Our target was a putative pterin-4-alpha-carbinolamine dehydratase from Koribacter versatilis. Its site was a largely helical surface, with hydrophobic patches among charged side chains, and the binder was an antibody Fv.

The target sequence was: MSKTLTDPELQTALGSLHGWAKNGIAIERKYEFKDFLEAMKFVNKVADAAEAAGHHPDIQIVYSRVTLQLTSHDSGGVTHRDIKMAGRLNEIHP

The antibody started as: VH: QVQLVQSGAEVKKPGASVKVSCKASGYTSTVQEINWVRQATGQGLEWMGWILIKFGFTGYAQKFQGRVTMTRNTSISTAYMELSSLRSEDTAVYYCARDREWDAPYQFAYWGQGTTVTVSS VL: QSVLTQPPSVSAAPGQKVTISCSGSSSNIGRNYVSWYQQLPGTAPKLLIYDNNKRPSGIPDRFSGSKSGTSATLGITGLQTGDEADYYCGTYDSVTDEPGVFGGGTKLTVL

In silico complex, binder last:
């Protein structure tokens, strides 16, 4: 079971994670797409990455807007696994 | 092409420290862990720890906790492993290794060439 | 003592088939993917099998992997003298959060 990041550690990591911000016990990034089809293409890429890693974000889709949240429920907060996935998701969509 | 290139061989006395480098290049995701694995002559593989170069987070094997420090220099995509209070039992080849893409962790597809560390009195 | 148990050695003639077992527990092999590595003398380990039974590009199909319960098996058919090497299984342990759990290795001799 991975340790949760302290607030200073999390802020340092977020400085290297374009678009991600703390939201309670999670980190979150919001995306805006041209239309629903483009949003769904992105969500499917996220799904592929999450399945491969065995670590899944919460995914909210409202038409052309997507919100991703990452947390480690077993640890009760953000761990290095969440940070790693957020970094990967930024490689998928900068 | 992904490559891991390590620093050259080291000869150390008991009680000293050694610092081994591992430079990553090619189409390498910066968010993957660099793992360190050692192998004494005629012995098996022994995992020492990982570092996430982009963020500097580490996880150490319990056997090495307190003697190992892993650091990095992100501008040159290089990971470092430092082992202190060396003993003759630390004589080994030290490898850096990296996971296969985004598959389940600890499936090491890429290996450095190895760095021989000899600890002798 | 290795957490994962492999036979220390196996041997077979060229052209024959050999299997190498890897025995673990519910917290490691039972819950996590198994990888296999070939180490030729004087070289770094090379990934042969990942995700229990998949081959990286460039690994011939005479190398195969399987997993059942808490055990994994590497199969090698059509043995060649170039297959003489040490073979290691590896996995993650979910309970101890210990990555890089390796078997003790199996020396393959092709006679």

Every structure and change in binding here was a prediction model's presumably sensible estimate, and none was measured. I'll mark heavy-chain residues H: and light-chain residues L:, and leave target residues bare. Numbers run sequentially along each chain, not by an antibody scheme.

At the start, CDR-H1 met G87, R88 and E91, and H:E33 formed a salt bridge with K84. CDR-H2 covered H80 and the hydrophobic patch of L5, A13, L17 and I83, while H:W102 in CDR-H3 rested against R88. Each design was made from, and compared with, the best so far, which I'll call the parent sequence.

The first design combined H:D103S, H:A104Q and H:P105R in CDR-H3, and predicted binding was improved. Where alanine had only grazed A52, glutamine nestled among A53, H55, R81 and K84, hydrogen bonding to A53 through its backbone and to R81 through both backbone and side chain. H:R105 reached the backbone of E51, whereas proline had lacked a stable partner, and H:S103 stayed peripheral. No edit could be credited separately, and all three entered the parent sequence.

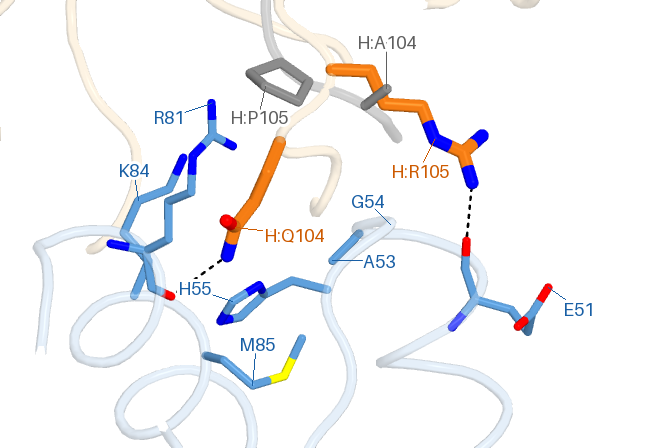
H:A104Q and H:P105R near E51, A53, R81 and K84, with the old binder laid onto the new pose, old side chains gray, new ones orange and target residues blue. The close-ups each come from a single predicted structure, whose polar contacts are dashed; the description keeps to bonds found in a majority of the models.

With H:F57K in CDR-H2, the antibody was predicted to bind worse. Phenylalanine had lain against L5, E9 and A13, while lysine kept only E9, forming a salt bridge. That charge pair apparently did not repay the lost hydrophobic contact.

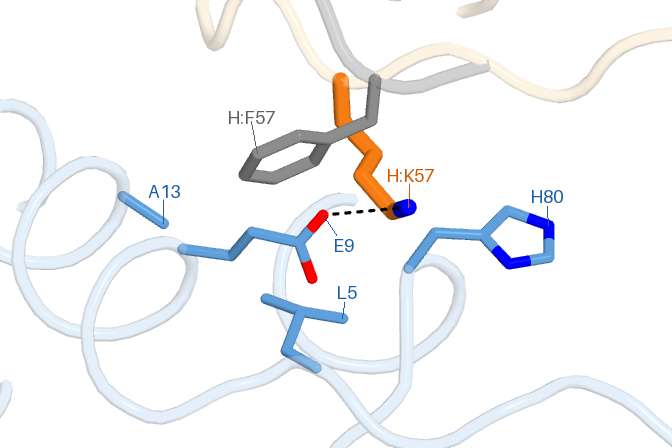
H:F57K beside L5, E9, A13 and H80.

Next came H:V31Y, H:F55D and L:D97T, which reduced predicted binding. Tyrosine added contact with K84, but aspartate largely withdrew from A13, L17 and I83, and threonine in CDR-L3 held M1 while losing S2. Putting a charge on the hydrophobic patch was one plausible cost.

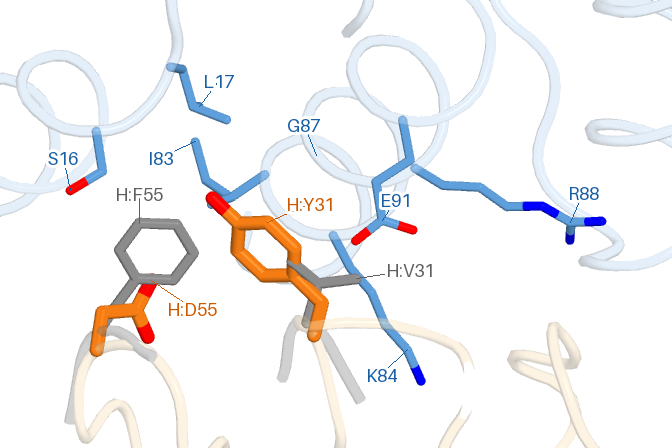
H:V31Y and H:F55D near L17, I83, K84 and G87.

For H:W50Q, H:S103M and H:Y106Q, predicted binding was greatly reduced. In the parent sequence, H:W50 had leaned on H80, H:Y106 had hydrogen bonded to it, and H:S103 had only brushed the target. The new complex could not be placed reliably, so there were no new contacts to explain the result.

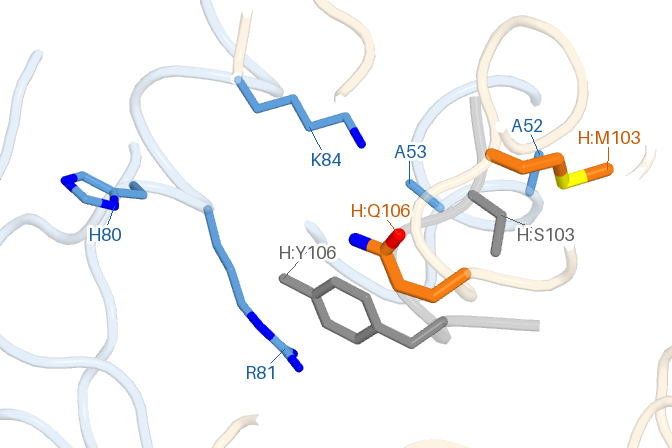
H:S103M and H:Y106Q with A52, A53, H80 and R81.

A design carrying H:Q32N, H:Q104L and H:R105I was predicted to bind far worse. H:N32 stayed marginal, like the glutamine before it. Leucine kept the backbone bond to A53 but lost the bonds to R81, and isoleucine exchanged the E51 bond for contact with G54. Nonpolar packing seemed a poor substitute for these polar links.

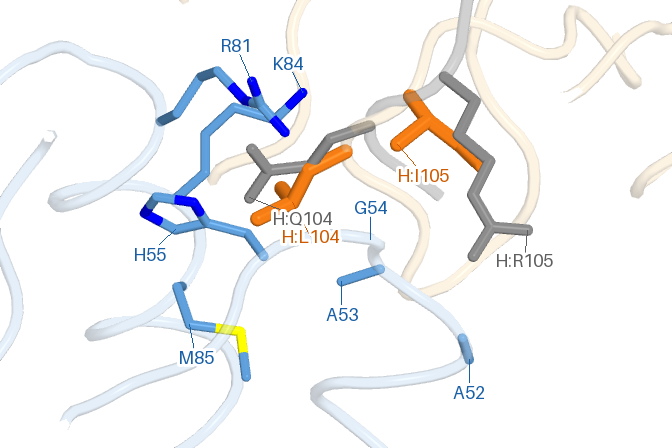
H:Q104L and H:R105I near A53, G54, R81 and M85.

Together, H:V31Y, H:F55Y and H:Q104N reduced predicted binding. H:Y31 picked up L17, while H:Y55 left it and hydrogen bonded to S16. Asparagine, one carbon shorter than glutamine, bonded its side chain to K84 instead of the R81 backbone. Reach may have mattered, though this design did not isolate it.

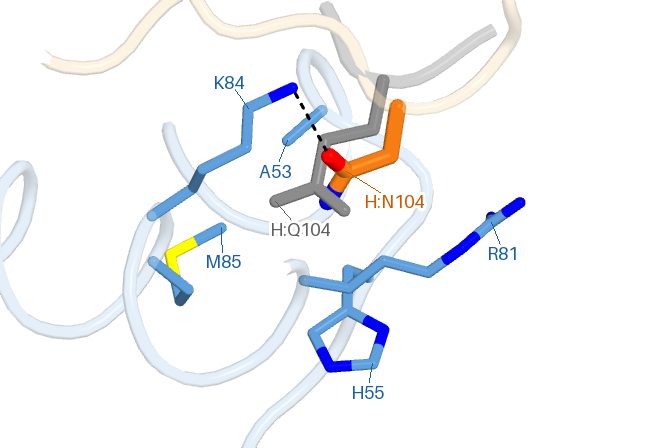
H:Q104N among A53, H55, R81 and K84.

The combination of H:F57K, H:W102I and H:Q104D left predicted binding essentially unchanged. Lysine again paired with E9, isoleucine traded E91 for A49 and A52, and aspartate gave up R81 for salt bridges with K84 and R88. Since H:F57K alone had been unfavorable, the other edits presumably compensated. The parent sequence stayed as it was.

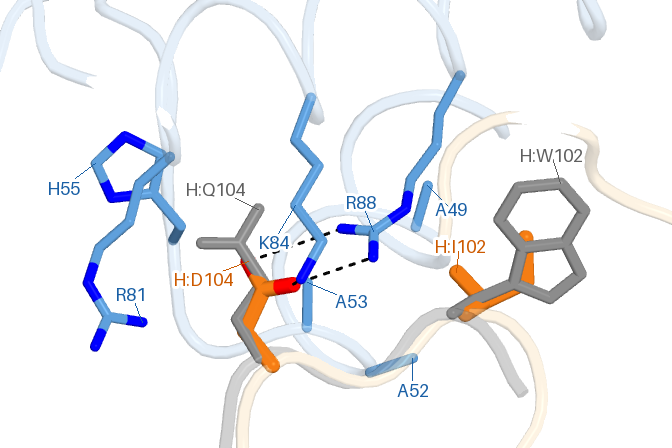
H:Q104D and H:W102I near A49, A52, K84 and R88.

With H:W102D, L:S94W and L:D97I, predicted binding was sharply reduced. Aspartate made a salt bridge with R88, where tryptophan had packed. However, L:W94 lost the backbone bond to M1 and lay against D74, and L:I97 let go of S2. Disturbing the hold on the target's N-terminus may have outweighed the new charge pair.

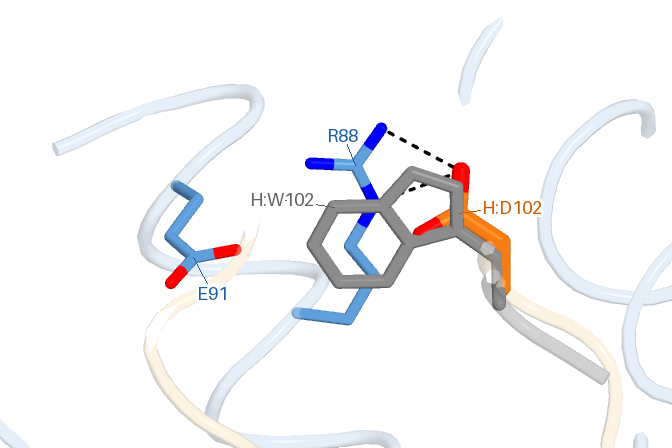
H:W102D beside R88 and E91.

The single edit H:Q104I gave a design predicted to bind much worse. Isoleucine touched the same neighbors as glutamine and kept the backbone bond to A53, but made no hydrogen bond to R81. Filling this space was apparently not enough without a polar group.

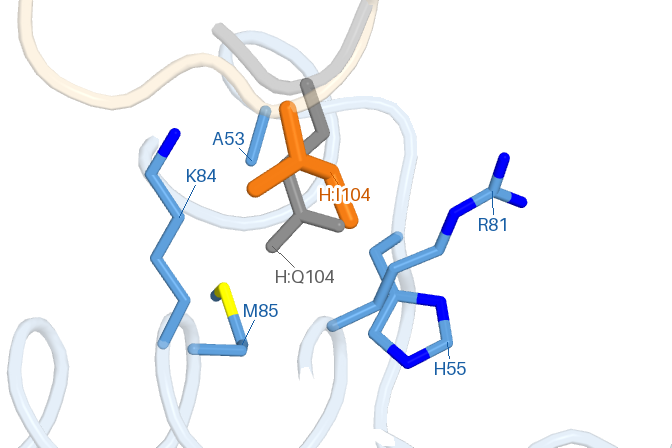
H:Q104I among A53, H55, R81 and K84.

The single edit H:W102G improved predicted binding. Tryptophan's packing against R88 and E91 disappeared, but glycine bonded backbone to backbone with A53, while H:V31 regained R88 and H:T30 its backbone bond to E91. Removing the bulky ring may have let both loops settle closer. Glycine joined the parent sequence.

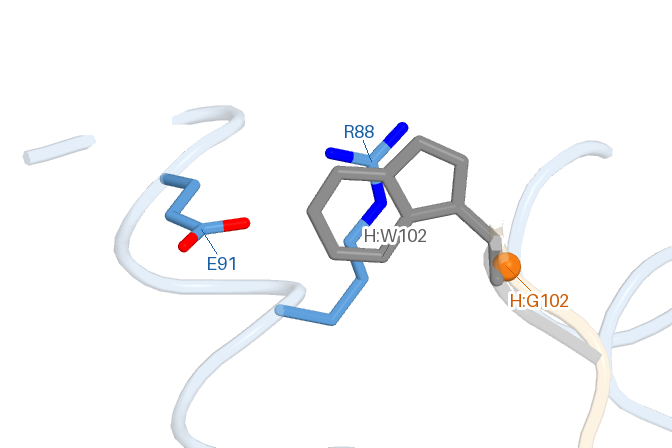
H:W102G beside R88 and E91.

With H:F57M, the antibody was predicted to bind better. Methionine kept L5 and exchanged E9 and A13 for H80 and I83. Unlike lysine it preserved the position's hydrophobic character, and its flexible chain perhaps fitted the patch more closely than a rigid ring. This edit was carried forward too.

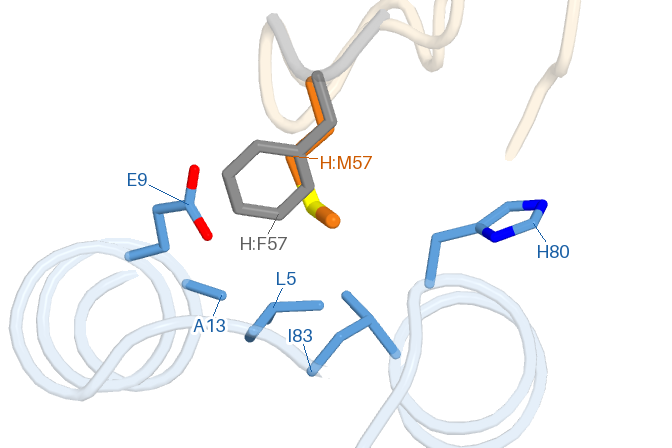
H:F57M among L5, E9, A13, H80 and I83.

Then came H:W50L, H:L52D and L:Y92I, and predicted binding was greatly reduced. Leucine scarcely reached H80, which tryptophan had covered, and aspartate touched H80 where H:L52 had touched K84. L:I92 lost the tyrosine's faint contacts. Poorer packing around H80 and K84 was a likely contributor.

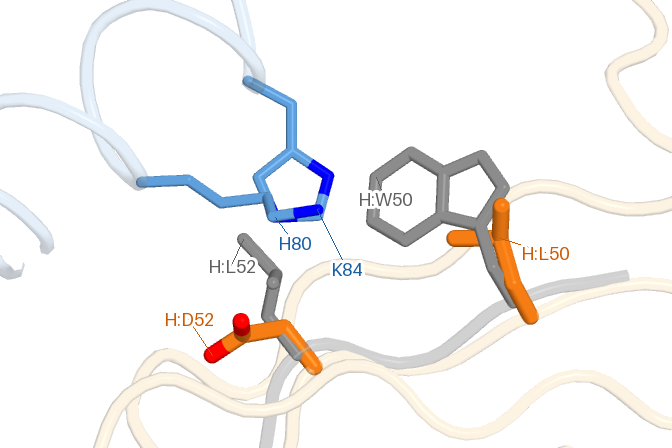
H:L52D and H:W50L beside H80 and K84.

The design with H:M57L, H:Q104L and H:R105N was predicted to bind far worse. H:L57 swapped H80 for E9, H:L104 could not supply the side-chain bond to R81, and H:N105 lost the bond to E51. New light-chain hydrogen bonds to S2 and K3 apparently did not make up the difference.

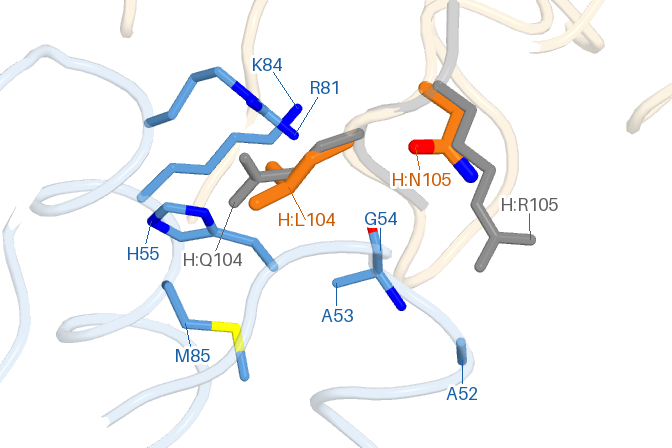
H:Q104L and H:R105N near A53, G54, R81 and K84.

On its own, H:Q104L greatly reduced predicted binding. Its backbone bonds to A53 and R81 survived, but the side chain no longer bonded to or packed against R81, and H:R98 came near the like charge of R88. As with isoleucine, this pointed to the value of glutamine's polar tip. This edit might also have accounted for much of the loss in the earlier designs containing it.

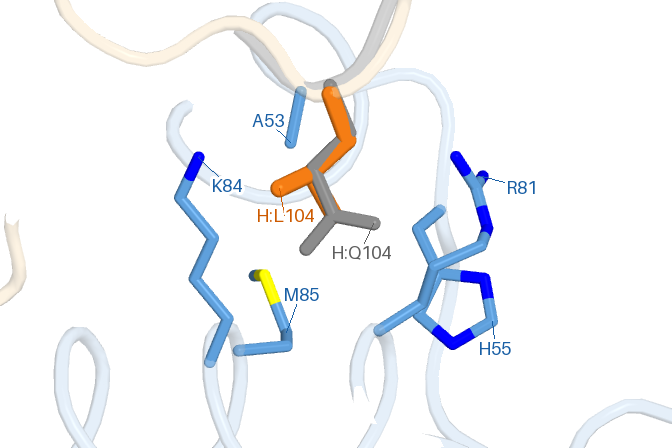
H:Q104L among A53, H55, R81 and K84.

After H:T30E, H:R105Y and H:Y106Q, predicted binding was about the same, and the parent sequence was kept. Glutamate retained only the backbone bond to E91, tyrosine replaced the E51 bond with packing on A53 and G54, and glutamine lost H80. These positions seemed tolerant, although gains and losses could have canceled.

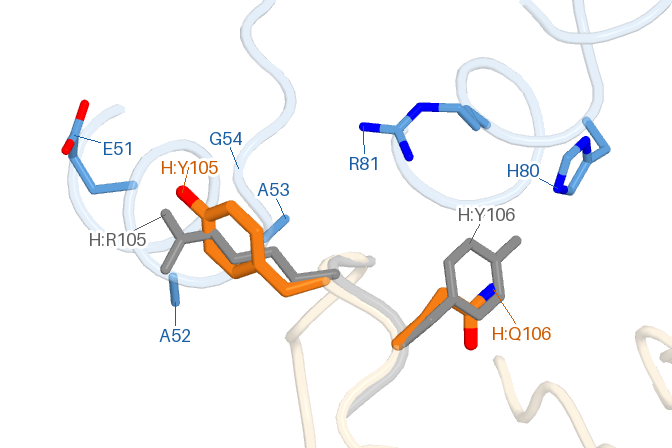
H:R105Y and H:Y106Q near E51, A53, G54 and H80.

The best design overall therefore carried H:F57M, H:W102G, H:D103S, H:A104Q and H:P105R. It had a confidently modelled interface and was predicted to bind far better than the start.

Its sequence was: VH: QVQLVQSGAEVKKPGASVKVSCKASGYTSTVQEINWVRQATGQGLEWMGWILIKFGMTGYAQKFQGRVTMTRNTSISTAYMELSSLRSEDTAVYYCARDREGSQRYQFAYWGQGTTVTVSS VL: QSVLTQPPSVSAAPGQKVTISCSGSSSNIGRNYVSWYQQLPGTAPKLLIYDNNKRPSGIPDRFSGSKSGTSATLGITGLQTGDEADYYCGTYDSVTDEPGVFGGGTKLTVL

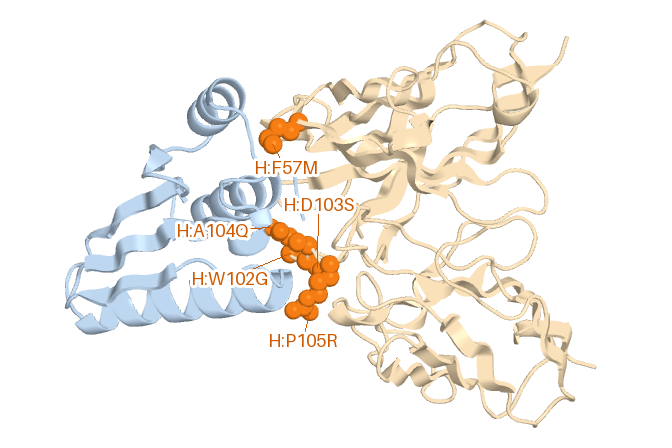
The whole final complex, with the target pale blue, the binder pale orange and side chains that differ from the start as orange spheres.

So what did this target want from a binder? Most clearly, the predictions favored glutamine at H:104, lying against A53 and hydrogen bonding to the R81 backbone, although aspartate was tolerated in one combination. They preferred tiny glycine to tryptophan at H:102, and flexible, hydrophobic methionine at H:57, against L5, H80 and I83.

On the weaker evidence of combined edits, they favored keeping aromatic H:W50 on H80, nonpolar H:L52 and H:F55 against the helices, and polar L:S94 and L:D97 at the target's N-terminus, with more freedom at H:30, H:105 and H:106. The things to avoid, by these predictions, were new charges on the hydrophobic face of CDR-H2 and, above all, leucine or isoleucine at H:104.